A binder for this site has to cover exposed hydrophobic side chains on a set of helices while also accommodating the glutamates, aspartates and arginines around them. The target is a tetratricopeptide repeat protein from Burkholderiaceae, and the binder is a nanobody. All structures and binding outcomes here are computed predictions, not laboratory measurements.

Target sequence: MHERIQHSAVDNPVANGPSLPLWEELTRQGMNSASKQQQATAFTAYEHALTIARRLIEAPPPGRDEDCIAALVVSHHNLADLHADQGNRDAAARLLCQAHEFLIALTLSAERTATFRRIALRHSRETHVALIRHLARYGQHPLIARTLDDASLALSASGPARH

Starting nanobody: EVQLLESGGGLVQPGGSLRLSCAASGFAFGVYGMSWVRQAPGKGPEWVSGIFYNGAGTYYADSVKGRFTISRDNSKNTLYLQMNSLRAEDTAVYYCAKNVFDENGPASEFPYRGQGTLVTVSS

Backbone model:
Amino acid sequence: MHERIQHSAVDNPVANGPSLPLWEELTRQGMNSASKQQQATAFTAYEHALTIARRLIEAPPPGRDEDCIAALVVSHHNLADLHADQGNRDAAARLLCQAHEFLIALTLSAERTATFRRIALRHSRETHVALIRHLARYGQHPLIARTLDDASLALSASGPARH
Amino acid sequence: EVQLLESGGGLVQPGGSLRLSCAASGFAFGVYGMSWVRQAPGKGPEWVSGIFYNGAGTYYADSVKGRFTISRDNSKNTLYLQMNSLRAEDTAVYYCAKNVFDENGPASEFPYRGQGTLVTVSS
Repeated sequence: MHERIQHSAVDNPVANGPSLPLWEELTRQGMNSASKQQQATAFTAYEHALTIARRLIEAPPPGRDEDCIAALVVSHHNLADLHADQGNRDAAARLLCQAHEFLIALTLSAERTATFRRIALRHSRETHVALIRHLARYGQHPLIARTLDDASLALSASGPARH
Repeated sequence: EVQLLESGGGLVQPGGSLRLSCAASGFAFGVYGMSWVRQAPGKGPEWVSGIFYNGAGTYYADSVKGRFTISRDNSKNTLYLQMNSLRAEDTAVYYCAKNVFDENGPASEFPYRGQGTLVTVSS
């Protein structure tokens, strides 16, 4: 009979766990839905993308450390934007603070390589800028003020020994 | 696969201007940060500028601050570098690169870049 060079797998198989391709697709879907004012659909996609990004950072694929750090930031900021667009300013502020705190923790993580920590520090500039922009647009916010103070102290200090 | 195509280079006199473009395909451009990197003849790569995924943050090497402006159009999958007040020391091949915002990072951390576009600043 004729040659059977057929594609028997589904055309676009989803990865069997957290992966950067899955995160990219969920994020693209969320951004597309948000641009069309389909807010419930955008929230669902972005929440799933954040879950994937958090799992990816625990065990980044080889050579993809920066992509995983970027995914963490993008996922938090997209959710924060969606909340802010709906008037949920406190939920937005909390997500922006979580992103910044996460990046500071990664920067200070002793079990990560120097290169990884340097990348996390660089991306913390974006999470810092996002907090400043929230304050400029919506005014003072106690959680943001605390987050900025804590981050500054953590980056500048040799933490005290504790037992 | 990541594909990046730089364009807009050329010969220009000191003090002149050029605008570089980078057409991106094969990856989700709008969800990643982007950078410009340059390599002068006989030198290692030098990070020039970076921009976050949504354009909210931009960063520059000290050598180009105030003269160069990075921007992006995510609807066109395109990254730009406006270069003003060009100097002889800006002569280099310019590459766009996925991610990378660290002027202190290892120069060899640009695994995804195009063939580059040559900028020559000469009287």

Residues are numbered sequentially along each chain, not by an antibody scheme. Every mutant is made from, and compared with, the working design, meaning the best nanobody so far.

## Mutant 1: A56S

Problem: In CDR2, the backbone of Ala56 hydrogen-bonds to the target's Arg133. What does adding a hydroxyl with A56S do?

Solution: Predicted binding is much weaker, and the mutant cannot be placed reliably. Serine could make the same backbone bond, so that contact does not explain the loss.

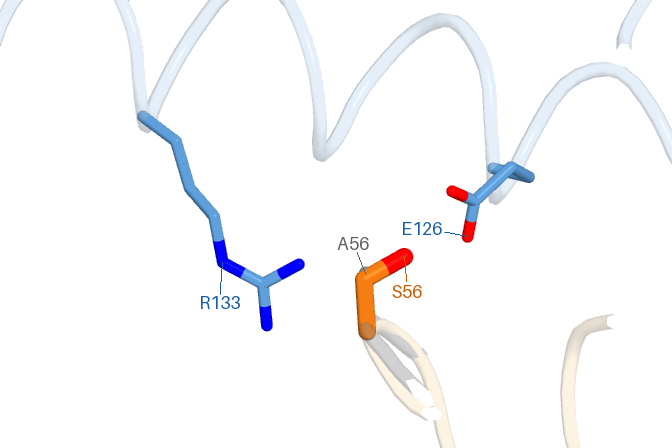
A56S near target Glu126 and Arg133, with the old side chain gray, the new one orange and target residues blue. These views use one predicted model apiece and draw its polar contacts as dashes; the discussion ignores those that don't recur across predictions.

## Mutant 2: N99L+N104D

Problem: In CDR3, Asn99 lies against target Glu66 and hydrogen-bonds to target Asp67, while Asn104 has no lasting contact. How does N99L+N104D fare?

Solution: Predicted affinity falls sharply, with no clear binding mode. Leucine may suit the acidic patch poorly, but the two mutations cannot be judged separately.

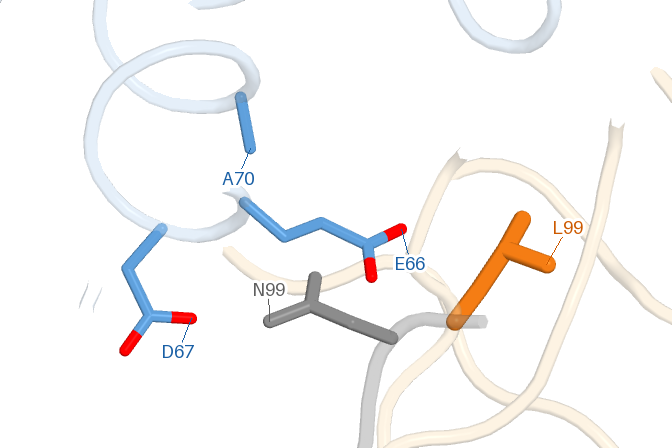
N99L beside target Glu66, Asp67 and Ala70.

## Mutant 3: G57F

Problem: Gly57 in CDR2 only grazes the target's Arg133. What happens when G57F supplies an aromatic ring?

Solution: The mutant is a far poorer predicted binder. Its placement is uncertain, leaving no contacts to explain why.

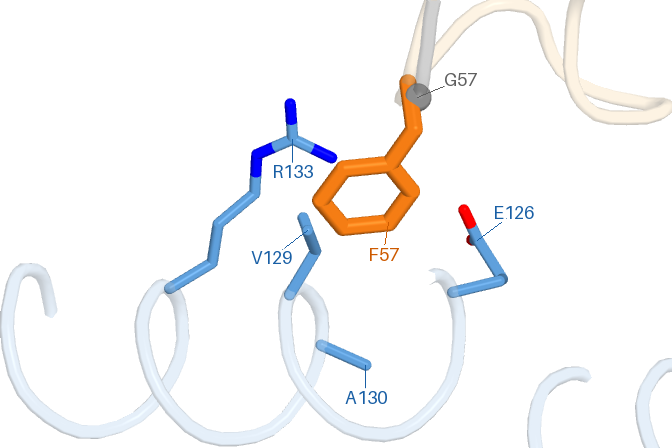
G57F near target Glu126, Val129, Ala130 and Arg133.

## Mutant 4: V100N

Problem: Val100 in CDR3 makes marginal contact with target Glu66. What is the effect of the polar replacement V100N?

Solution: It is predicted to be very harmful, and no dependable complex emerges. The branched, hydrophobic valine may help shape the loop.

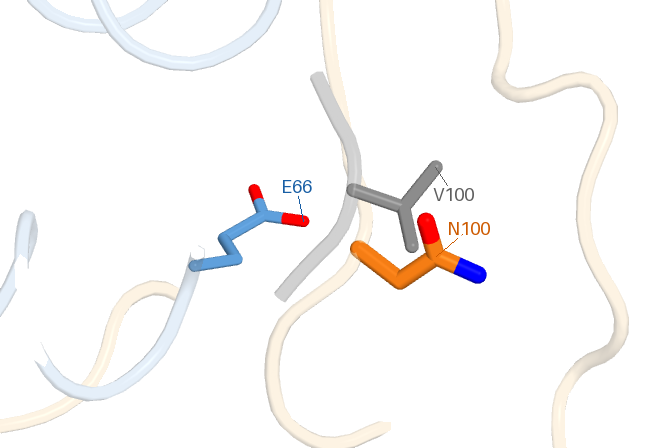
V100N beside target Glu66.

## Mutant 5: K98R

Problem: Lys98 in CDR3 forms a salt bridge with target Asp67, close to the positive charge of target Arg64. How does K98R compare?

Solution: The mutant is predicted to bind far more weakly, without a settled position. The charge is conserved, but arginine's broader tip may fit badly beside the target's own arginine.

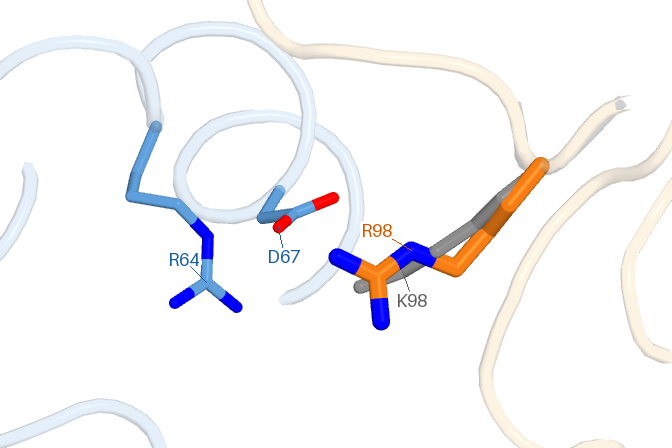
K98R with target Arg64 and Asp67.

## Mutant 6: G57Y

Problem: The binder's Gly57 has no side chain and scarcely reaches target Arg133. What does G57Y do?

Solution: Predicted binding is stronger, and this becomes the working design. Tyr57 rests on target Val129 and Arg133. Elsewhere, binder Tyr53 gains contact with target Met31, and binder Tyr59 loses its hydrogen bond to the backbone of target Arg125. Since phenylalanine fares badly here, the hydroxyl seems to matter, perhaps by suiting the ring to a partly exposed, charged setting.

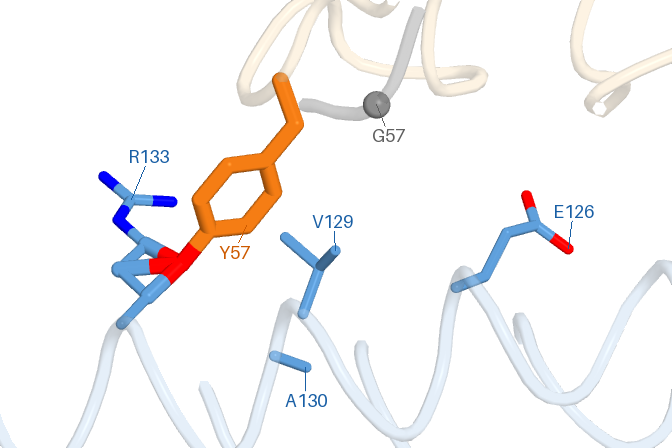
G57Y near target Glu126, Val129, Ala130 and Arg133.

## Mutant 7: K98R

Problem: With Tyr57 in the binder, Lys98 still pairs with target Asp67 near target Arg64. What does K98R do in this background?

Solution: Predicted affinity again drops steeply, and the complex is poorly defined. The repeat suggests that lysine's shape matters beyond its charge.

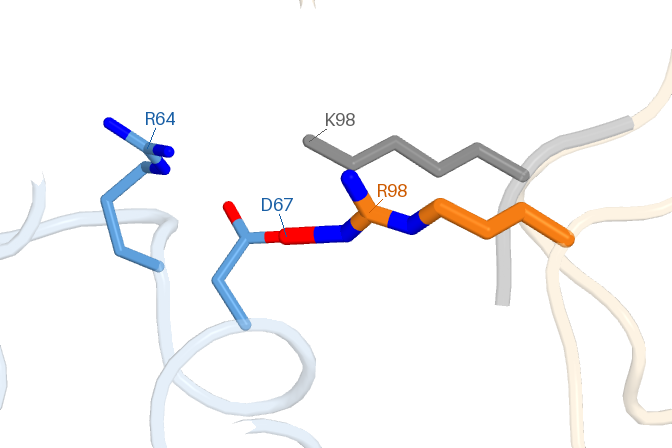
K98R beside target Arg64 and Asp67.

## Mutant 8: Y53M+Y59Q

Problem: In CDR2, Tyr53 contacts target Met31, Val74 and Asn78, hydrogen-bonding to the last, while Tyr59 leans on target Arg125. What follows from Y53M+Y59Q?

Solution: Predicted binding is far weaker, with no trustworthy arrangement. Methionine lacks the ring and hydroxyl of Tyr53, a plausible cause, although Y59Q may contribute.

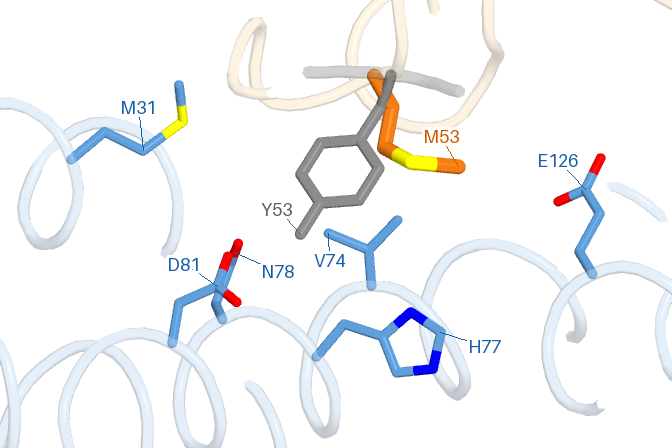
Y53M among target Met31, Val74, His77 and Asn78.

## Mutant 9: Y59T+N99D

Problem: Binder Tyr59 lies against target Arg125, and binder Asn99 touches target Glu66 and hydrogen-bonds to target Asp67. What follows from Y59T+N99D?

Solution: Predicted affinity rises, and both mutations join G57Y in the working design. Thr59 only brushes target Arg133, and Asp99 has no persistent contact. The nanobody shifts, bringing its Val31 onto target Val74, while its Tyr32 meets target Glu66 and hydrogen-bonds to the backbone of target Asp67. CDR1 gives up some contacts with target Trp23, Glu24 and Thr27. The benefit probably comes from this reseating, which cannot be assigned to either mutation alone.

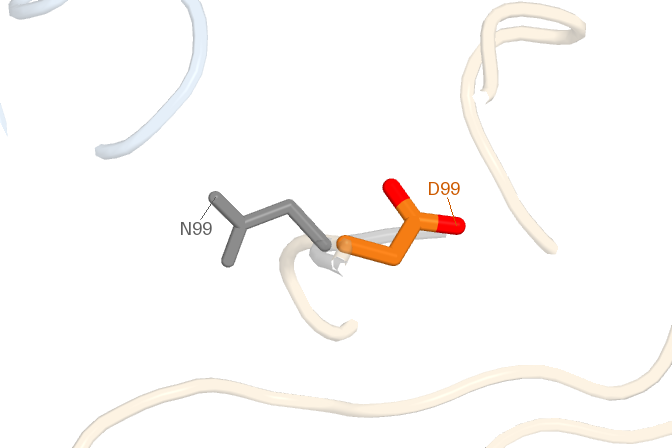
N99D, with the old binder laid onto the new pose and no target residue near enough to draw.

## Mutant 10: Y32K

Problem: Tyr32 in CDR1 now contacts target Glu66, Ala70 and His123 and hydrogen-bonds to target Asp67. What happens when Y32K puts a positive charge there?

Solution: The mutant is a much poorer predicted binder and finds no reliable position. A charge that complements the acids apparently cannot replace tyrosine's packing and hydrogen bonds.

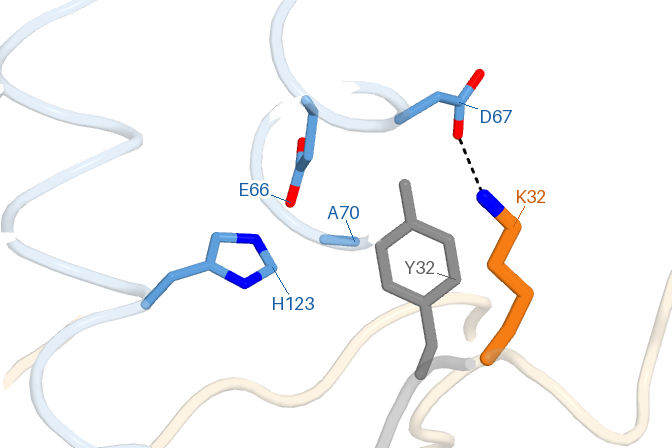
Y32K among target Glu66, Asp67, Ala70 and His123.

## Mutant 11: T59Y+A107D

Problem: Binder Thr59 grazes target Arg133, and Ala107 in CDR3 rests on target Arg125. How does T59Y+A107D fare?

Solution: The pair is predicted to be very harmful. Neither new residue holds a steady contact, and the nanobody shifts. Its Lys98 gains a salt bridge to target Asp67, but its Val31 and Tyr32 lose the contacts gained in mutant 9. Binder Asp99 also moves against target Glu66, where like charges probably repel.

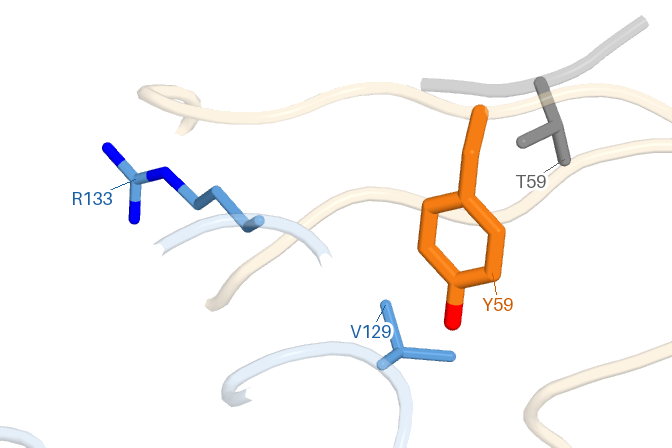
T59Y near target Val129 and Arg133.

## Mutant 12: T59Y

Problem: Binder Thr59 has only its slight contact with target Arg133. What does T59Y do alone?

Solution: Predicted binding is much weaker, with no convincing placement, so a large loss does not require A107D. With Asp99 in the binder, the smaller threonine may allow a seating that tyrosine disfavors.

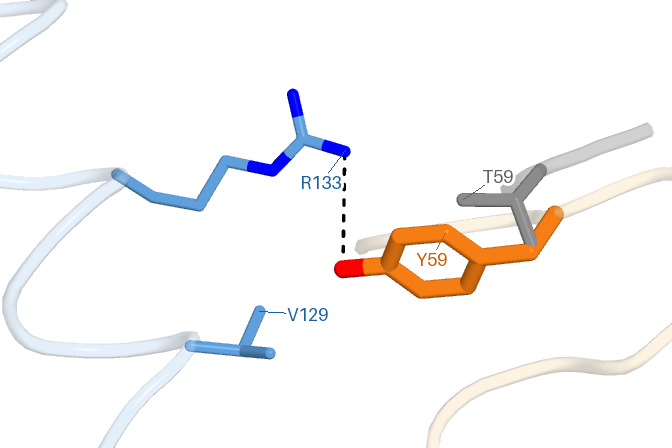
T59Y with target Val129 and Arg133.

## Mutant 13: Y53N+Y57F

Problem: Binder Tyr53 sits against target Val74 and His77 and hydrogen-bonds to target Asn78, while binder Tyr57 covers target Arg133. What does Y53N+Y57F do?

Solution: Predicted affinity falls a long way. The nanobody docks differently, with Asn53 on target Met31 and Phe57 on target Val129, Ala130 and Arg133. Losing the ring at 53, the hydroxyl at 57, or both could be responsible.

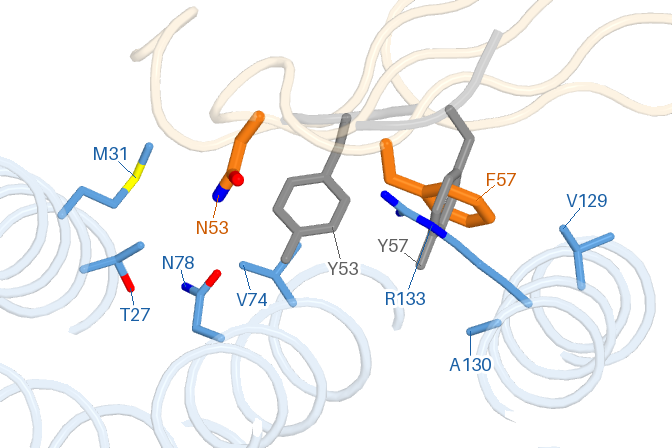
Y53N+Y57F with target Met31, Val74, Asn78, Val129, Ala130 and Arg133.

## Mutant 14: Y32M+K98Y

Problem: Binder Tyr32 engages target Glu66, Asp67, Ala70 and His123, and binder Lys98 now forms its salt bridge with target Glu66. How does Y32M+K98Y compare?

Solution: It is predicted to bind much more weakly, and its orientation is unresolved. Removing both the tyrosine's hydrogen bonds and the lysine's charge probably leaves the acidic patch without partners, though each mutation's share is unknown.

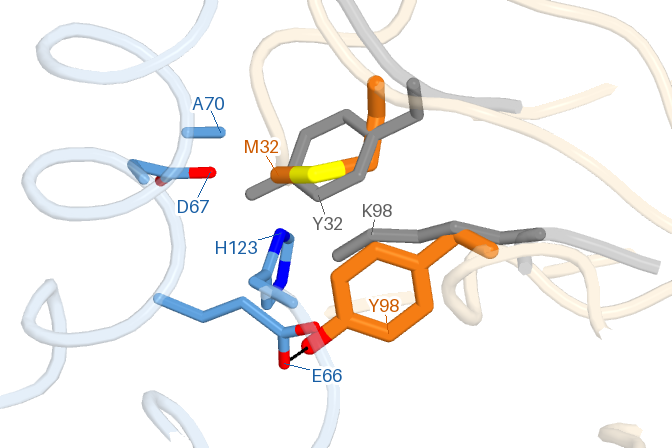
Y32M+K98Y near target Glu66, Asp67, Ala70 and His123.

## Mutant 15: G33P

Problem: Gly33 in CDR1 lies just within reach of target Glu126. What is the effect of stiffening the backbone with G33P?

Solution: Predicted binding is far weaker. Pro33 does contact target Glu126, but the nanobody shifts. Its Val31 and Tyr32 lose the contacts gained in mutant 9, and its Asp99 approaches the like charge of target Glu66. Glycine's small size or flexibility may be needed to seat the loop.

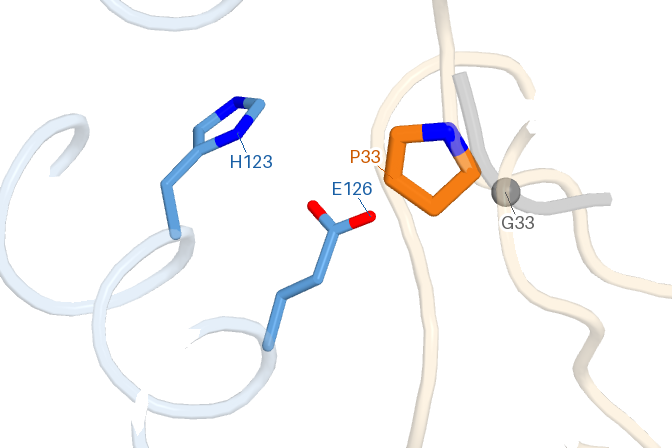
G33P beside target His123 and Glu126.

## What the predictions favor

The best design is mutant 9, carrying G57Y+Y59T+N99D. It is a far better predicted binder than the start, with a confidently modelled interface.

Final nanobody: EVQLLESGGGLVQPGGSLRLSCAASGFAFGVYGMSWVRQAPGKGPEWVSGIFYNGAYTTYADSVKGRFTISRDNSKNTLYLQMNSLRAEDTAVYYCAKDVFDENGPASEFPYRGQGTLVTVSS

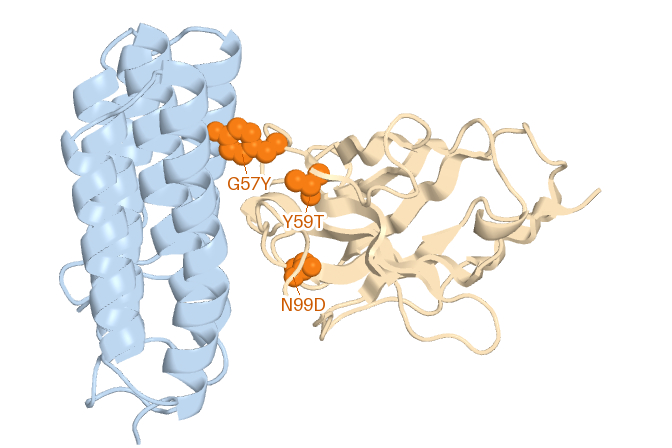
The final complex, with the target pale blue, the binder pale orange and side chains that differ from the start as orange spheres.

The predictions favor tyrosines, which combine a packing surface with a polar tip, at binder positions 32, 53 and 57. These meet the target around Asp67, Asn78 and Arg133, respectively. Hydrophobic binder residues add packing: Val31 on target Trp23 and Val74, Val100 on target Arg122 and His123, and Phe52 and Phe101 around target Glu126. Polar partners serve the acids, with binder Lys98 pairing with target Glu66 and binder Asn54 hydrogen-bonding to target Asp81.

Some favored binder residues have little or no side-chain contact, including Gly33, Ala56 and the combination of Thr59 with Asp99. The predictions argue against arginine at 98, lysine at 32, phenylalanine at 57, serine at 56, asparagine at 100, proline at 33, and tyrosine at 59 alongside Asp99.